Designing a minibinder for a MobV family relaxase

The target is a MobV family relaxase from Bacteroidales, possibly just one domain of it.

Target sequence: TTQYAVCHLERGAGNDSGMSCHIERKTAEGKPHIPDNADESRTYLNRELIDFPKGVVNRTQAIQHRIETSGLKRKVGKNQTRAIRVLLTGTHEQMMALANGGRLDDWCRANIKWLHDTFGKDNLVSCVLHMDEKTPHLHATVVPIVTAPRTRRKREGEQKYKEKTQAP

Starting minibinder sequence: MLNFFRKSFLFSLLEFLLYFYFRKDIKYKPSSKTEKILRKIMRKYLREGSATFIVDSDGNLTVIDSDGEIYYIEMEKQ

Every structure and binding outcome here is a computational prediction, and none has been measured in the lab.

1. When it comes to changing the binder's Leu13 to Met, Phe16 to Gly, Phe20 to Tyr and Tyr28 to Ser, predicted binding gets much worse. Phe16 lies against the target's helical Ala110, Asn111 and Trp114, whereas glycine only grazes Trp114. Tyr20 shifts away from the target's Trp107, Met13 keeps leucine's partners, and position 28 makes no lasting contact. Glycine is a likely culprit, since it removes a hydrophobic surface and tends to destabilize helices. The starting design remains the template, the best design so far.

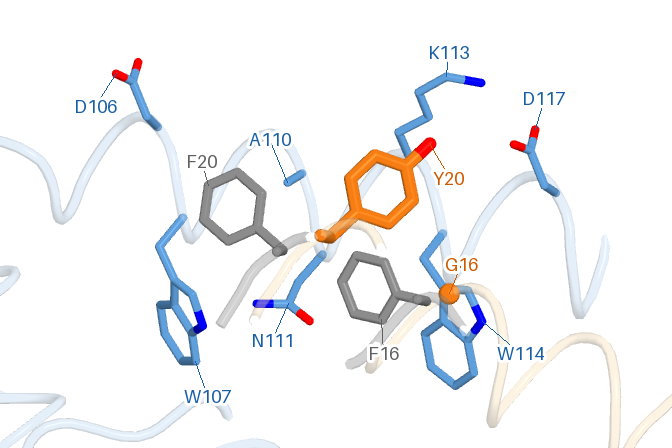
Phe20 to Tyr and Phe16 to Gly near the target's Trp107, Ala110 and Trp114, with old side chains gray, new ones orange and target residues blue. Each close-up shows one of several predicted models, with close polar atoms joined by dashes; the discussion ignores those that don't recur across predictions.

2. Changing Tyr45 to Phe and Ala51 to Val appears to improve modelled binding. In the binder's second helix, Tyr45 touches only the target's Leu9, while Phe45 also reaches Glu10, Arg11 and Ile84. On the binder's strand, Val51 keeps its backbone hydrogen bonds to the target's His8 and Leu9 and adds packing against Leu9. Both changes plausibly suit this greasy patch, and the pair enters the template.

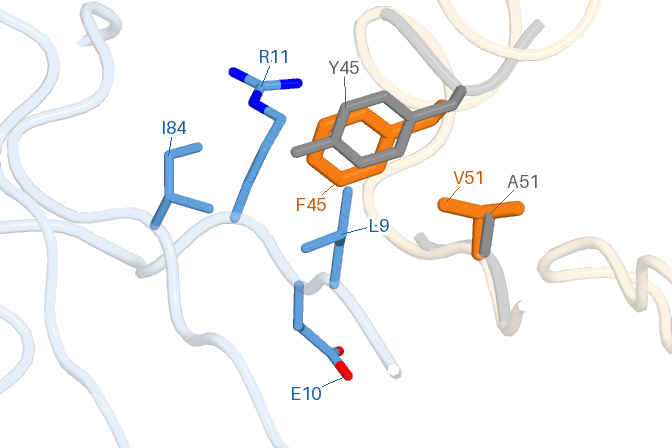
Tyr45 to Phe and Ala51 to Val beside the target's Leu9, Glu10, Arg11 and Ile84.

3. The predicted consequence of Phe9 to Tyr and Val51 to Ala is greatly weakened binding. Phe9, in the binder's first helix, nestles among the target's Leu9, Trp114, Thr118 and Phe119. Tyrosine hydrogen-bonds to the Thr118 backbone but leaves Leu9 and Trp114, suggesting that its hydroxyl fits poorly in this hydrophobic site. Ala51 also gives up packing on the target's Leu9 and the bond to His8. The template stands.

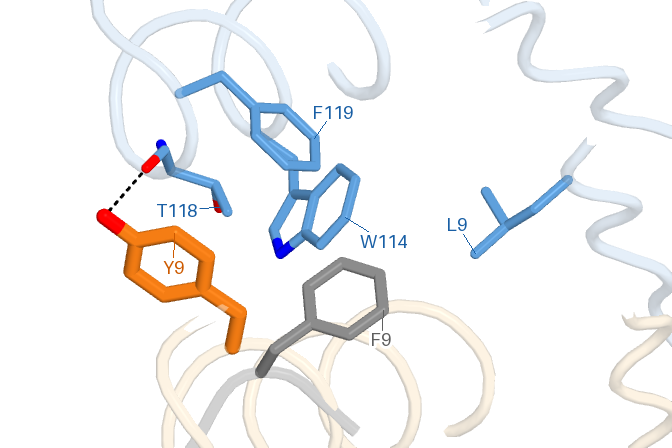
Phe9 to Tyr among the target's Leu9, Trp114, Thr118 and Phe119.

4. With Phe9 to Tyr, Leu13 to Lys, Val55 to Thr and Asp56 to Ile, computed binding gets much worse. The binder shifts, and Tyr9 ends up against the target's Val146. Lys13 trades leucine's contacts with the target's Cys7 and Trp114 for Thr118, probably because a charge is unwelcome there. Thr55 stops packing on the target's Ala5, and Ile56 only brushes Asp56's partner, Tyr4. None of this is kept.

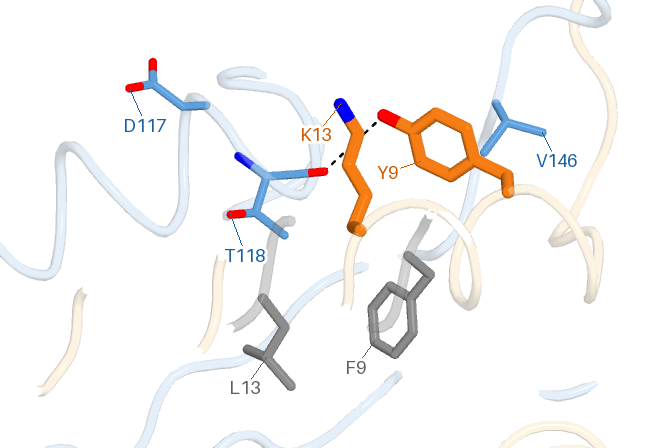
Phe9 to Tyr and Leu13 to Lys near the target's Asp117, Thr118 and Val146, with the old binder overlaid on the new pose.

5. Changing Phe9 to Ile, Leu13 to Phe, Val51 to Ala and Val55 to Phe appears to impair predicted binding severely. Ile9 and Ala51 both lose their packing on the target's Leu9. Phe13 gains the target's Leu88, but the binder's Phe16 comes off Trp114, and Phe55 lacks valine's packing on the target's Ala5. Staying hydrophobic seems insufficient when the shapes change, and the template is unaltered.

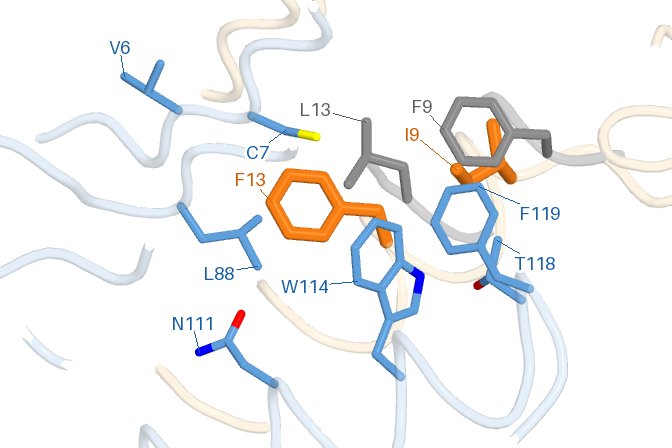
Phe9 to Ile and Leu13 to Phe near the target's Cys7, Leu88, Trp114 and Phe119.

6. The expected consequence of Leu13 to Met, Phe16 to Ile, Phe20 to Ile and Val51 to Ser is roughly preserved binding. Met13 holds the target's Cys7 and Trp114, Ile16 keeps only Trp114, and Ile20 covers Trp107, Ala110 and Asn111. Ser51 retains the backbone bonds but loses packing on the target's Leu9. This stretch of the binder's helix seems able to share out its packing among nonaromatic side chains. With no clear gain, the template stays.

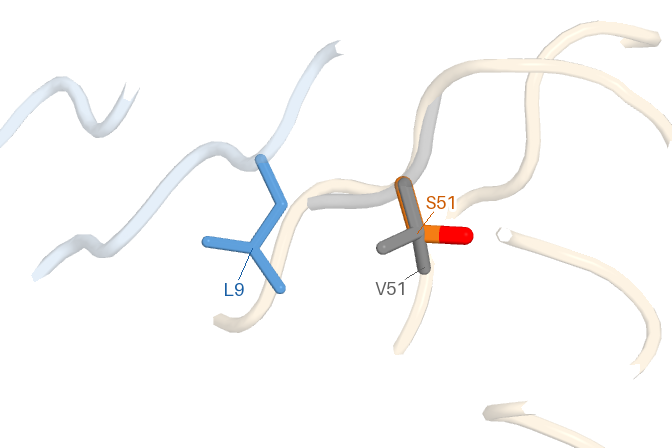
Val51 to Ser next to the target's Leu9.

7. When it comes to Phe9 to Ile and Ser32 to Asp, modelled binding gets much worse. Ile9 still touches the target's Thr118 and Phe119 but no longer Leu9 or Trp114. Position 32, in the binder's second helix, has no stable target contact either way. The likelier cause is therefore that isoleucine cannot span the site as the ring does, though an indirect effect of Asp32 is possible. Both changes are dropped.

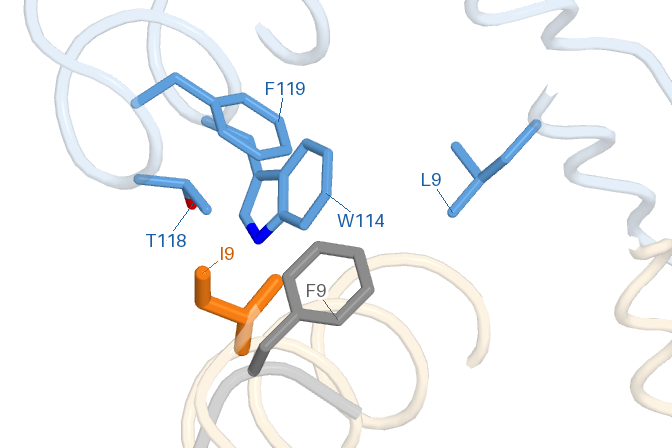
Phe9 to Ile among the target's Leu9, Trp114, Thr118 and Phe119.

8. Changing Phe9 to Leu, Ser12 to Val, Leu13 to Tyr and Thr52 to Tyr appears to impair computed binding. The binder's new Leu9 sits against the target's Asp117 and Thr118, away from Leu9 and Phe119. Val12 loses serine's hydrogen bond to the target's Trp114, and Tyr52 replaces a hydrogen bond to His8 with packing. Tyr13 bonds to the target's Asn111 but leaves Cys7. The new contacts apparently do not repay the losses, so the template holds.

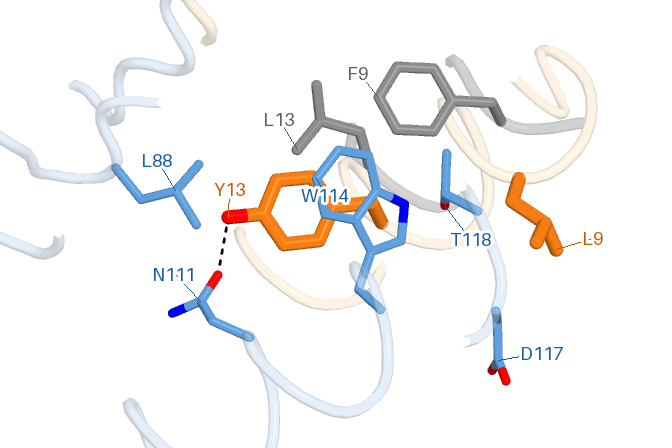
Phe9 to Leu and Leu13 to Tyr near the target's Asn111, Trp114, Asp117 and Thr118, with the old binder overlaid on the new pose.

9. The predicted consequence of Arg47 to Lys and Val55 to Ala is weakened binding. Lys47 makes a backbone hydrogen bond to the target's Arg11, which Arg47 only skims. Ala55 stays paired with the target's Ala5 but no longer packs on it, and the binder's Phe9 slips off the target's Leu9 and Phe119. Valine's branched shape, which also favors strands, may help seat the binder. Neither change is adopted.

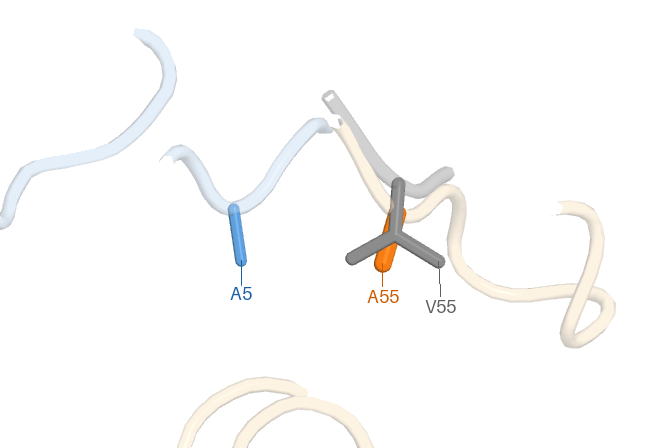
Val55 to Ala beside the target's Ala5.

10. With Phe9 to Leu, Arg47 to His, Gly49 to Asp and Asp56 to Glu, expected binding gets much worse. Leucine at 9 keeps only the target's Thr118. His47 stays marginal at the target's Arg11, Asp49 preserves the backbone bond to it, and Glu56 loosens from Tyr4. The binder's Phe53 also loses the target's Leu9, so poorer coverage of that residue may again contribute. The template is retained.

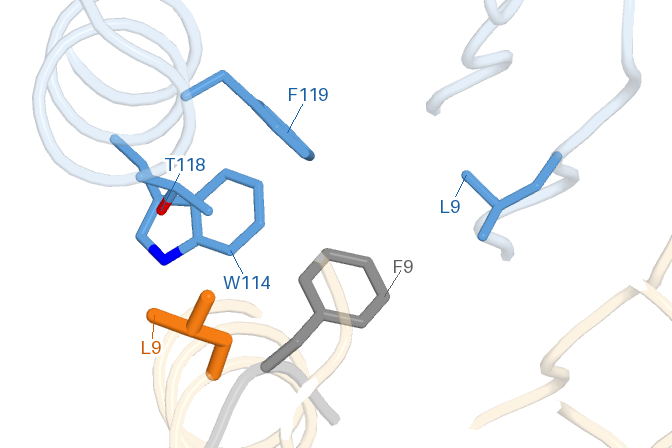
Phe9 to Leu among the target's Leu9, Trp114, Thr118 and Phe119.

11. Changing Asn3 to Lys, Phe20 to Val, Tyr21 to Phe and Leu38 to Tyr appears to improve predicted binding. Phe21, in the binder's first helix, gives up a hydrogen bond to the target's Trp107. It keeps its packing on Ala5, Thr89 and Trp107 and extends it to Gly90, Gln94 and Met95, perhaps settling in better without the hydroxyl. Val20 rests on the target's Trp107 instead of Ala110, Lys3 packs on Val146, and Tyr38 has no persistent target contact. No single change can take the credit, and all four join the template.

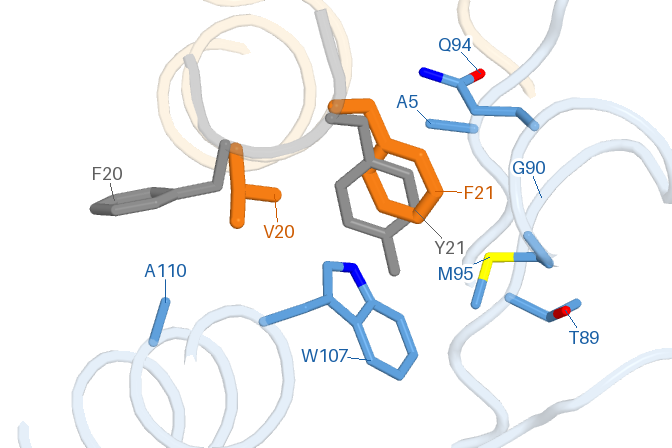
Tyr21 to Phe and Phe20 to Val near the target's Ala5, Thr89, Gln94, Met95 and Trp107.

12. The modelled consequence of Leu17 to Tyr, Arg47 to Lys, Gly49 to Leu and Ser50 to Phe is weakened binding. Tyr17 reaches beyond the target's Ala5 to Val6 and Cys7, bonding to the Val6 backbone, and Phe50 adds His8. Leu49 keeps its backbone bond to the target's Arg11, but Lys47 loses its own, and the binder's Phe21 leaves Thr89. These mixed contacts do not clearly explain the decline. The template stays as it is.

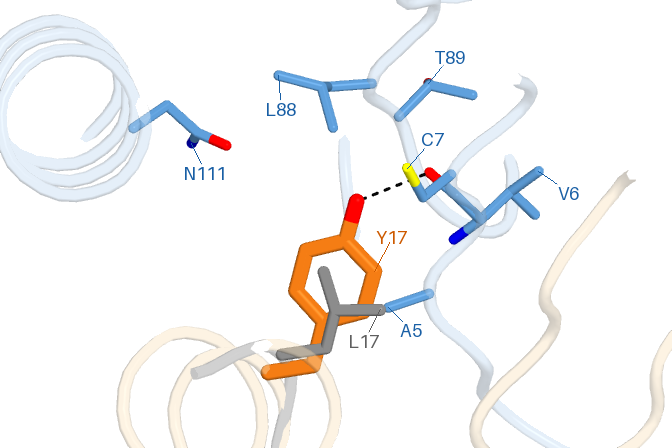
Leu17 to Tyr beside the target's Ala5, Val6 and Cys7.

13. When it comes to Phe4 to Arg, Phe45 to Ser, Gly49 to Glu and Ile54 to Leu, computed binding gets worse. Phe4, in the binder's opening loop, packs on the target's Phe119, Pro144, Ile145 and Val146. Arginine keeps only the Phe119 packing and bonds to the Ile145 backbone. Ser45 loses hold of the target altogether, while Glu49 and Leu54 keep their predecessors' contacts. Removing two rings from hydrophobic patches is the probable cost, and the variant is set aside.

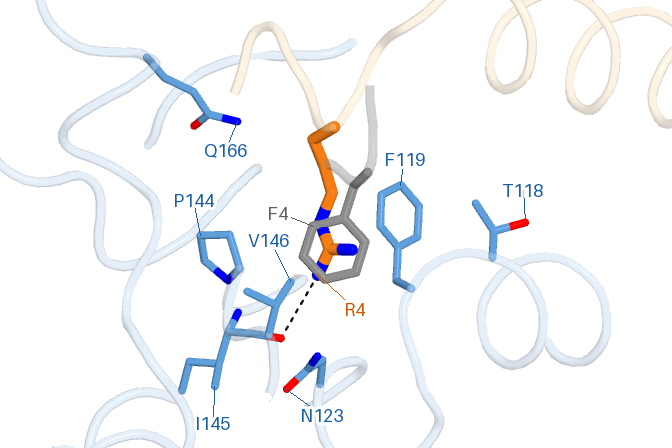
Phe4 to Arg near the target's Phe119, Pro144, Ile145 and Val146.

14. Changing Phe5 to Lys, Phe9 to Tyr, Leu13 to Met and Gly49 to Thr appears to impair predicted binding severely. The binder moves, and Lys5 abandons the target's Leu9, Ile84 and Phe119, barely reaching Asp117 and Gly120. Tyr9 retains only the target's Thr118, and the binder's Phe4 loses Phe119 and Pro144. Met13 and Thr49 hold their contacts, which points to the added polarity at 5 and 9. The template is unchanged.

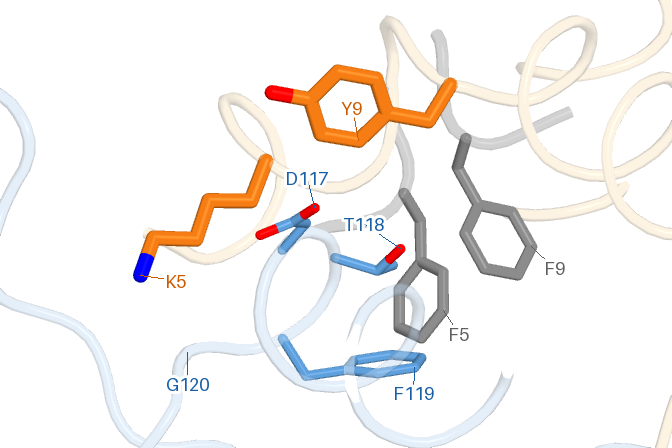
Phe9 to Tyr and Phe5 to Lys near the target's Asp117, Thr118, Phe119 and Gly120, with the old binder overlaid on the new pose.

15. The expected consequence of Lys3 to Leu, Leu13 to Phe, Phe21 to Ala and Ser50 to Gln is greatly weakened binding. Ala21 keeps a backbone bond to the target's Gln94 but sheds all the ring's packing, which is probably the main loss. Leu3 lets go of the target's Val146, Phe13 keeps leucine's partners, and Gln50 gains a hydrogen bond to His8. These changes are discarded.

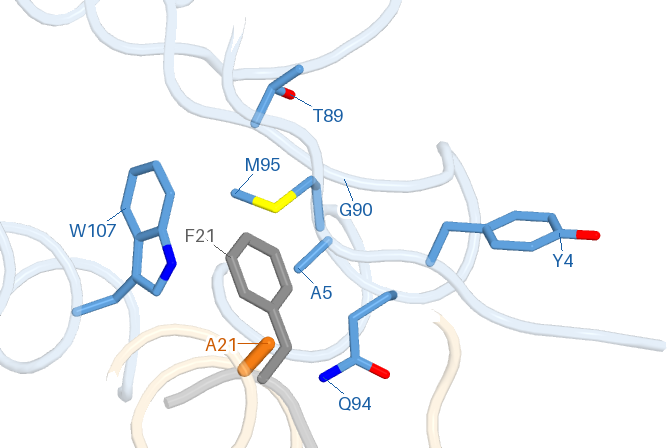
Phe21 to Ala near the target's Ala5, Thr89, Gln94, Met95 and Trp107.

The best design is variant 11, which carries Asn3 to Lys, Phe20 to Val, Tyr21 to Phe, Leu38 to Tyr, Tyr45 to Phe and Ala51 to Val. It is predicted to bind far better than the starting design, with a confidently modelled interface.

Final sequence: MLKFFRKSFLFSLLEFLLYVFFRKDIKYKPSSKTEKIYRKIMRKFLREGSVTFIVDSDGNLTVIDSDGEIYYIEMEKQ

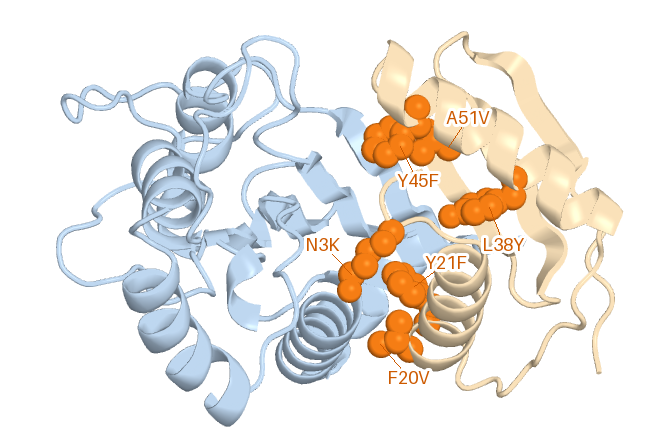
The final complex, with the target pale blue, the binder pale orange and side chains that differ from the start as orange spheres.

For this target, the predictions favor a binder that pairs its backbone with the strand from Ala5 to Arg11 and covers the neighboring hydrophobic surface with phenylalanines. The best-supported is the binder's Phe9, against the target's Leu9, Trp114 and Thr118: every variant with Tyr, Ile or Leu there fares worse, though always alongside other changes. The binder's Phe4, Phe5 and Phe45 cover the target's patch around Leu9, Ile84, Phe119 and Pro144, while Phe21 fills the site by Met95 and Trp107.

Elsewhere on the binder, the predictions favor Leu or Met at 13 and a hydrogen-bonding Ser at 12. Positions 16 and 20 seem to accept a range of hydrophobic side chains. Valine suits the strand at 55 and at 51, although Ser51 is tolerated in one combination. Gly49 is safest left alone, since every variant replacing it declines, for reasons its own contacts do not reveal. The changes to avoid are charges or hydroxyls at the phenylalanine sites, tiny side chains at 16, 21 or 45, and new hydrogen bonds gained at the expense of hydrophobic packing.